Q: A phenylalanine on a helix, with a tyrosine next door, marks the site on this target, an LpdD-like chaperone-like domain-containing protein from Bacillales.

The target sequence is: MIHLEKESGRIRLVLDAYFMGEDIVLLISGGDQPHLGTITAGARLEPIQTVQLQNHKEFYITEEIAVRLRKEFAGNFAICCGTHLDHATKDEIRVLTDMAIQMGKELIEELKQVRL

The starting binder, a nanobody, is: QVQLQESGGGLVQAGGSLRLSCTTSGFDSGDIYLSWFRQAPGEEREFVGAIFWGMDFEYYADSVKGRFTISRDNAKNTFYLQMNSLKTEDTAVYYCAAKDTGYGGFEDPQYYAYWGQGTQVTVSS

Backbone model:
Amino acid sequence: MIHLEKESGRIRLVLDAYFMGEDIVLLISGGDQPHLGTITAGARLEPIQTVQLQNHKEFYITEEIAVRLRKEFAGNFAICCGTHLDHATKDEIRVLTDMAIQMGKELIEELKQVRL
Amino acid sequence: QVQLQESGGGLVQAGGSLRLSCTTSGFDSGDIYLSWFRQAPGEEREFVGAIFWGMDFEYYADSVKGRFTISRDNAKNTFYLQMNSLKTEDTAVYYCAAKDTGYGGFEDPQYYAYWGQGTQVTVSS
């Protein structure tokens, strides 16, 4: 398991990555009331696919990470994301999004280091 | 019925700037990537950058990062590609394109269902 945390102001995000053999599941959560909003799955030889639950819109996070991860990781993956900030400003949404994407990039670098 | 139309192409000297526009219509709902691709003669279409229509969140190809900027004007249903510090290798036909989220990556032109007709950008040395 890989565990990453980031904070900026009132925004707190956690990324947990779990291995299933050579495959990986990412859980990205944070804000005031974490939940599950969007799931993006992928594999090296298949297009990424996204499921939105209850019209949640974290696909701009999960799909960005999926496009990057697919280029660098040979296994199958699922990226689950759910974030929520009460009364979020436009700037706070931008910061949260950038933090989540940066955590995805850091995960990819850690995967390169722990690859067997 | 989604329609896309590029404008603003032309001839510019290396080091110069140019702004392309893509006028959009027919977006009723849904989560959509709006993107720029370019194609030089004899080459395949290359991803330049994308914006998610619902938010100010942009993606850029490494070859254009720091030089190109995507922006939009929701009141005019238009998004823009500001190209600065142009190089001769930026010479291409530039296309705007749209895809729904949820299937296929936004950098891959095969997943884009809607395309403009293209506008020529020529960068001379």

How do they meet?

A: That phenylalanine, target F59, touches all three of the binder's CDR loops. CDR2 lies against the target's helices, while CDR3 also follows the loop and strand from target P47 to T50. Numbering is sequential along each chain, not by an antibody scheme. Every structure and effect on binding here is computed from a model of the interface, not measured.

Q: Which way does affinity move with G105F?

A: Sharply downward, by prediction. In CDR3, G105 only grazes target I48 and V67, and with phenylalanine there the binder cannot be placed reliably. There is probably no room for a ring.

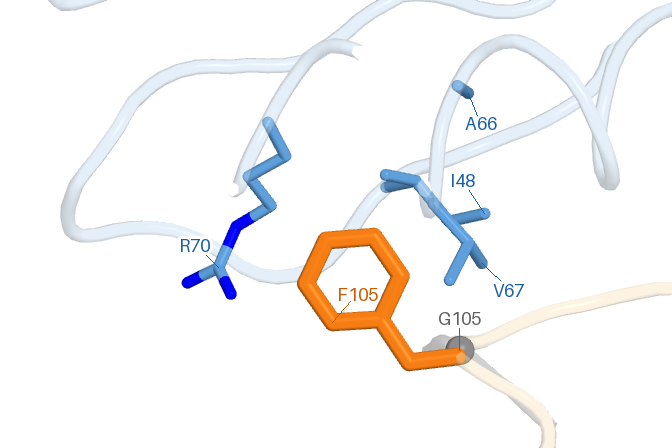
G105F is overlaid on the earlier pose, with the old residue gray, the new one orange, and target I48, A66, V67 and R70 blue. The close-ups each come from a single predicted structure, whose polar contacts are dashed; only those that persist from model to model count as bonds in the text.

Q: Would E58D+Y103L help or hurt the interaction?

A: Hurt, the model says. The shorter D58 in CDR2 loses the salt bridge to target R94, while L103 in CDR3 still rests against target P47 and Q49. Lost reach may matter, but neither swap is isolated.

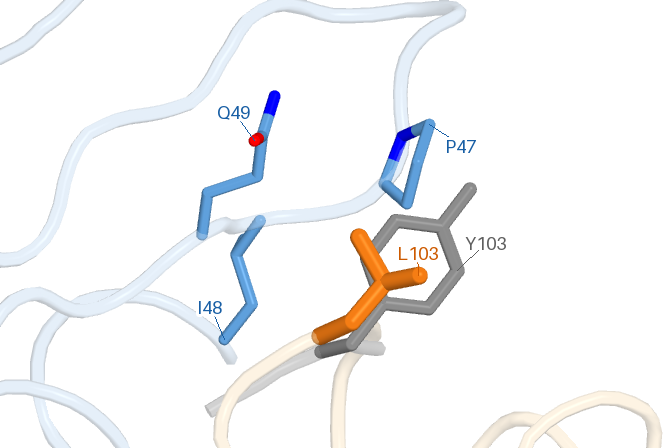
Y103L is shown with target P47, I48 and Q49.

Q: What verdict would you give F52N+Y59R?

A: Unfavourable; predicted binding goes down. In CDR2, N52 hydrogen-bonds to target Y60 but leaves target F59. Binder R59 trades a hydrogen bond to the target's Y60 backbone for salt bridges to its E64 and D98, and binder E58 loses target R94. The new polar contacts apparently cannot cover the losses.

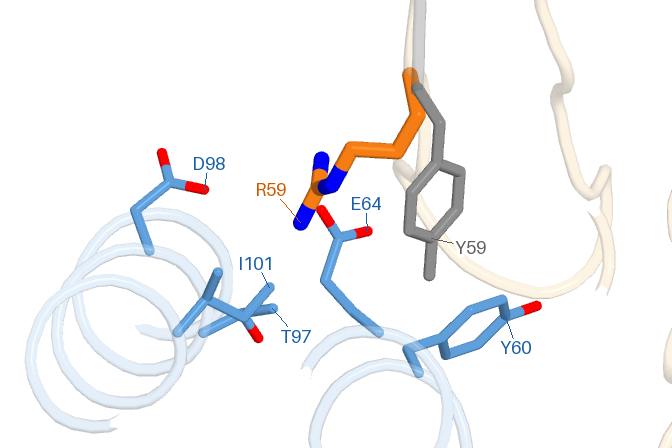
Y59R is shown with target Y60, E64, T97, D98 and I101.

Q: Does M55I+Y103S make the binder less effective?

A: Yes, it is predicted to be less effective. In CDR2, I55 keeps methionine's contacts with target Y60 and I93. The small S103 gives up tyrosine's packing against target P47 and Q49, though this pair alone cannot assign blame.

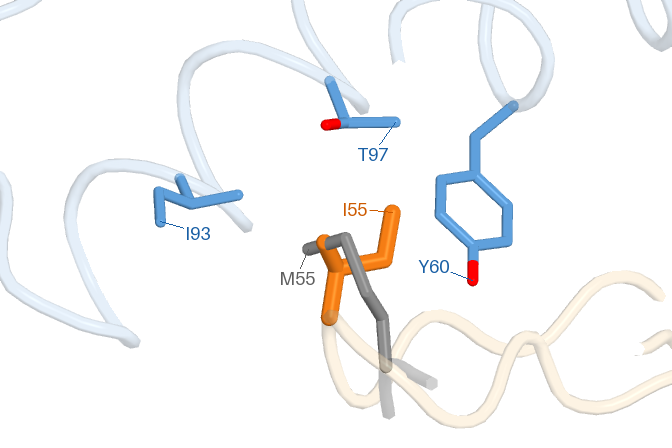
M55I is shown with target Y60, I93 and T97.

Q: Does E107V improve recognition of the target?

A: No, modelled recognition worsens greatly. E107 in CDR3 leans on target V67 and forms a salt bridge with target K71. Valine has neither the reach nor the charge, which may be why no dependable pose emerges.

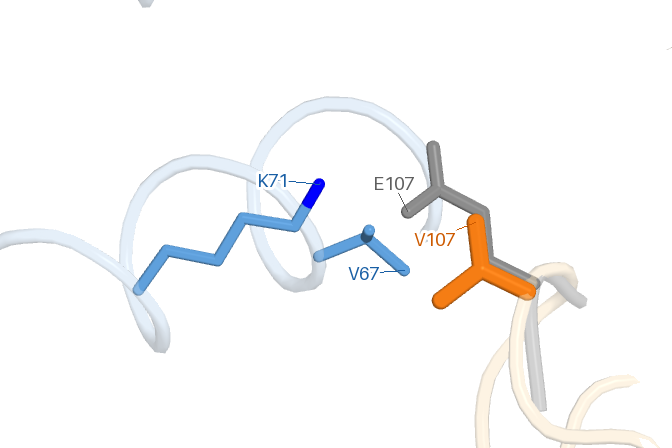
E107V is overlaid on the earlier pose beside target V67 and K71.

Q: Does the E107R mutant enhance binding?

A: No, it greatly reduces predicted binding, again leaving the pose uncertain. Arginine is long but would bring a positive charge toward target K71. Together with valine, it suggests that the acid matters here.

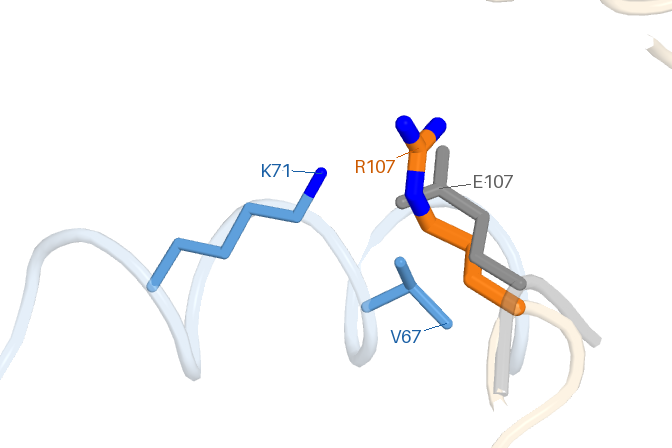
E107R is overlaid on the earlier pose beside target V67 and K71.

Q: Where does affinity go with G102H+G105V?

A: Far downward, as computed. G102 in CDR3 pairs backbone to backbone with target T50 and makes a backbone hydrogen bond to target E63. With both glycines replaced, the model finds no convincing placement, perhaps because the bulkier loop cannot lie so close.

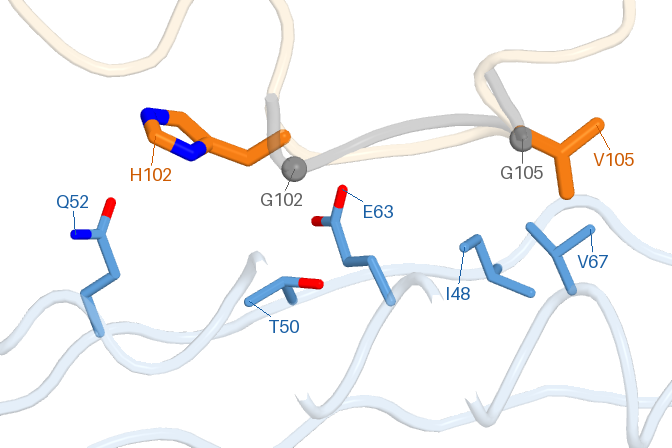
G102H+G105V is overlaid on the earlier pose with target I48, T50, Q52, E63 and V67.

Q: Would G102N help or hurt?

A: It is expected to hurt. N102 pairs its backbone with target Q52 instead of T50, and the binder shifts. Binder D62 gains a salt bridge to target K71, but binder D56 and E58 lose their bonds to target R94. Even a modest side chain seems to disturb the fit.

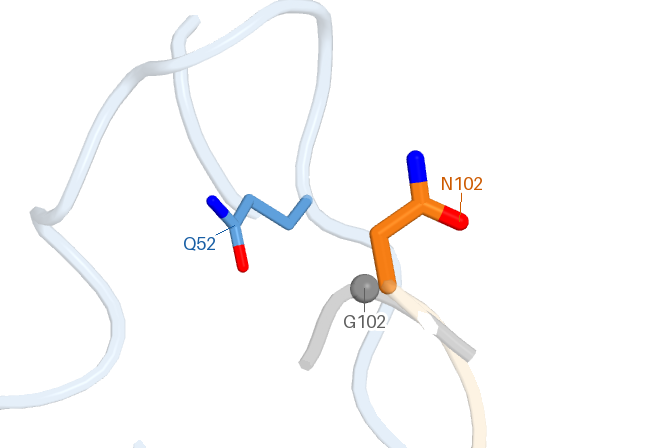
G102N is shown with target Q52, the old binder overlaid on the new pose.

Q: What is the verdict on M55I alone?

A: Favourable; predicted binding goes up, and this replaces the start as the best design so far. I55 still meets target Y60 and I93, while binder F57 gains contact with target D98. A stiffer, branched side chain may seat CDR2 better. This also points to Y103S as the liability in the earlier pair.

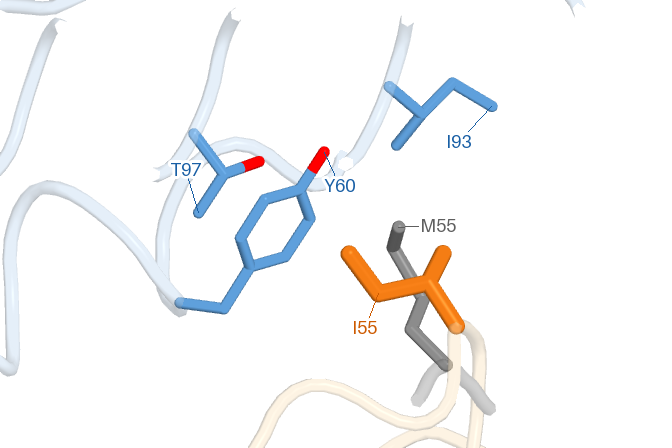
M55I is shown with target Y60, I93 and T97.

Q: On that design, does D56Q make the binder less effective?

A: Yes, far less effective in the prediction. D56 in CDR2 has a backbone hydrogen bond with target R94, and in the starting design it also pairs with target K90. Glutamine yields no trustworthy pose, suggesting that this basic patch prefers a short acid.

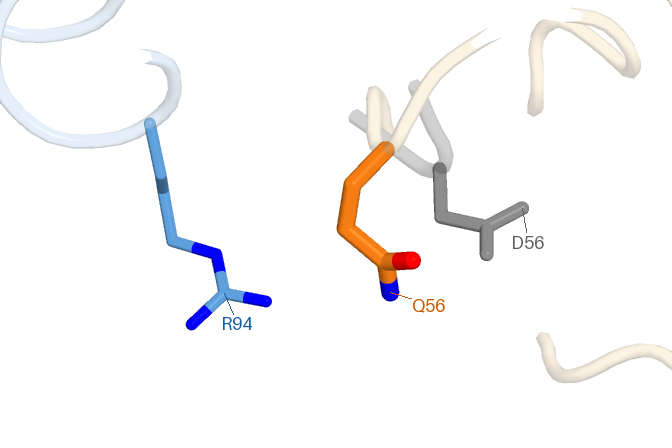
D56Q is shown with target R94.

Q: Does G30D+F57Y confer improved recognition?

A: Yes, computed recognition improves, and both swaps join M55I in the best design so far. Binder Y57 keeps the ring's packing against target R94, T97, D98 and I101 and adds a hydrogen bond to that D98. In CDR1, G30 has no steady partner, whereas D30 brushes target K57. The hydroxyl, the added charge or both could be responsible.

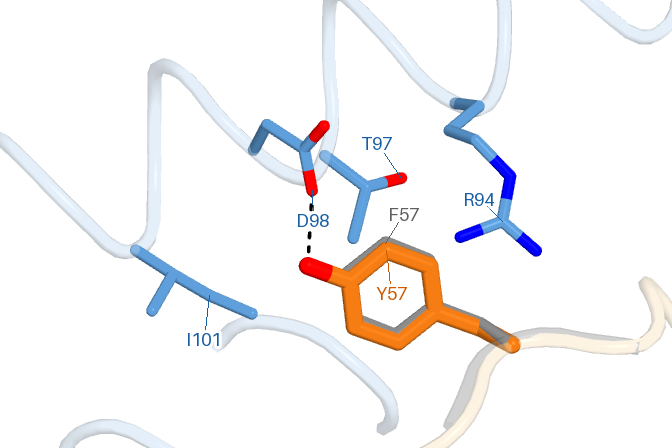
F57Y is shown with target R94, T97, D98 and I101.

Q: Does the T101P mutant enhance binding?

A: Yes, it enhances predicted binding and is carried forward. Either residue at this CDR3 position sits against target F59, so the contacts do not explain the gain. Proline may steady the loop in its bound shape.

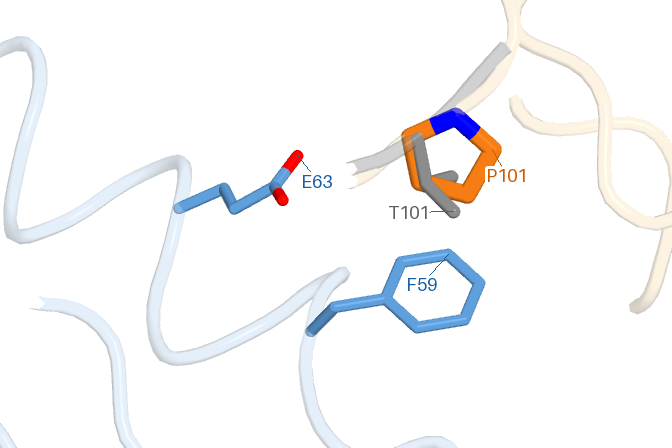
T101P is shown with target F59 and E63.

Q: Which direction does affinity take with Y103G+F106L?

A: Downward, in the model. G103 makes a backbone hydrogen bond with target I48 but no longer covers target P47 and Q49. Further along CDR3, F106 lies against target E64 and V67, whereas leucine only skims E64. New polar contacts from CDR1 apparently do not make up for the missing rings.

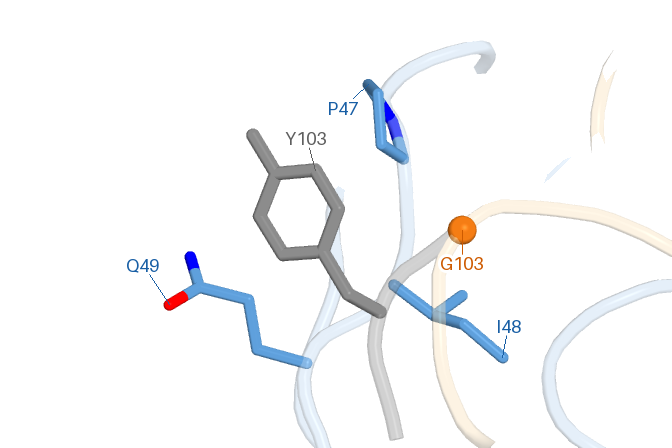
Y103G is shown with target P47, I48 and Q49.

Q: Would G102L help or hurt the interaction?

A: Hurt, by a large predicted margin. L102 keeps the backbone bonds to target T50 and E63 and adds packing against target T50 and F59, while binder I55 loses target I93. These contacts hardly explain so large a drop; the loop may need glycine's small size or backbone freedom.

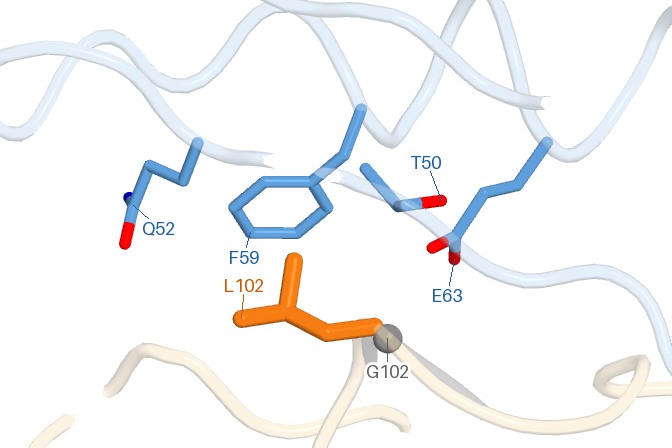
G102L is shown with target T50, Q52, F59 and E63.

Q: How would you judge I55V+P101G?

A: Very unfavourable; expected binding falls steeply. V55 still reaches target Y60 and I93, but G101 scarcely meets target F59, where proline packs. A looser CDR3 is a plausible cause, though the smaller valine may contribute.

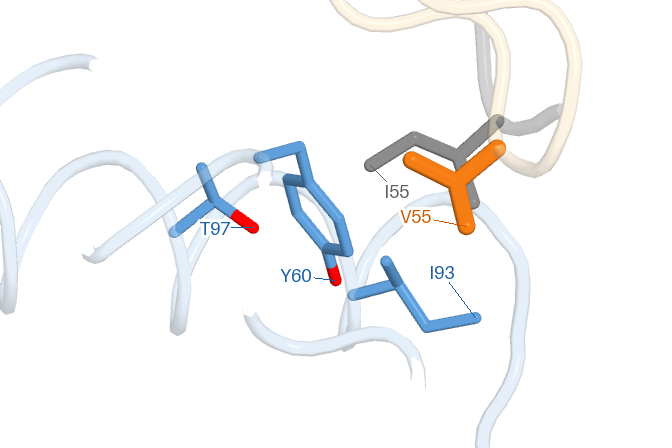
I55V is shown with target Y60, I93 and T97.

Q: Does D56G+G104W render the binder less effective?

A: Yes, much less effective by prediction, with no reliable pose. Binder D56 bonds with target K90 and R94, and G104 in CDR3 pairs backbones with target I48. Removing the acid or crowding that pairing with tryptophan could each do harm.

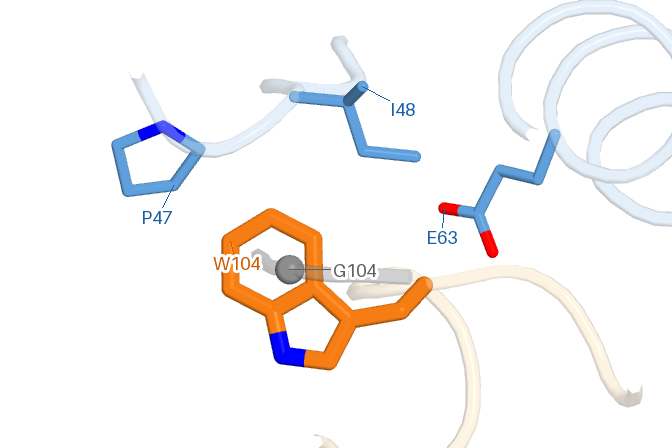
G104W is shown with target P47, I48 and E63.

Q: Which design comes out best overall?

A: The G30D+M55I+F57Y+T101P mutant, which has a confidently modelled interface and is predicted to bind far better than the start.

Its sequence is: QVQLQESGGGLVQAGGSLRLSCTTSGFDSDDIYLSWFRQAPGEEREFVGAIFWGIDYEYYADSVKGRFTISRDNAKNTFYLQMNSLKTEDTAVYYCAAKDPGYGGFEDPQYYAYWGQGTQVTVSS

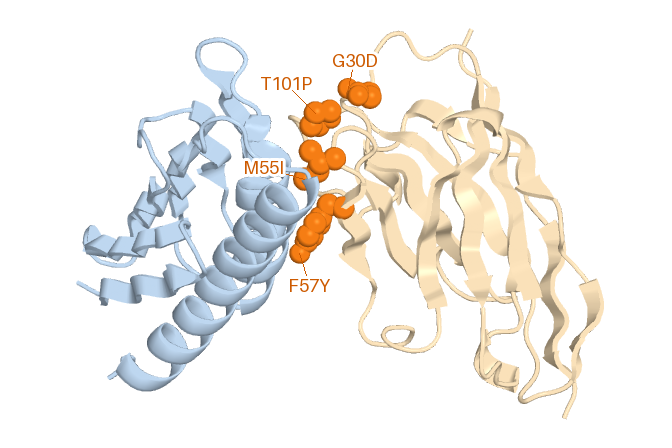
The whole final complex shows the target in pale blue and the binder in pale orange, with side chains that differ from the start as orange spheres.

Q: What does this target want from a binder?

A: Along the helices, the predictions favour hydrophobic packing edged with acids. Binder F52 and P101 meet target F59, binder I55 meets target Y60 and I93, and binder Y57 and Y59 each combine a ring with a hydrogen bond. The binder's D31, D56, E58 and E107 pair with target K57, K90, R94 and K71, respectively.

In CDR3, they favour glycines at 102, 104 and 105, the first two pairing with the target's backbone. Aromatic rings sit between and beside them, Y103 over target P47 and Q49, and F106 over target E64 and V67. The case for binder positions 52, 57, 58, 59, 104 and 106 rests on contacts and paired swaps, and for 31 on contacts alone. The predictions argue against adding bulk at those glycines, shrinking the rings, or giving up the negative charge at binder 56 or 107.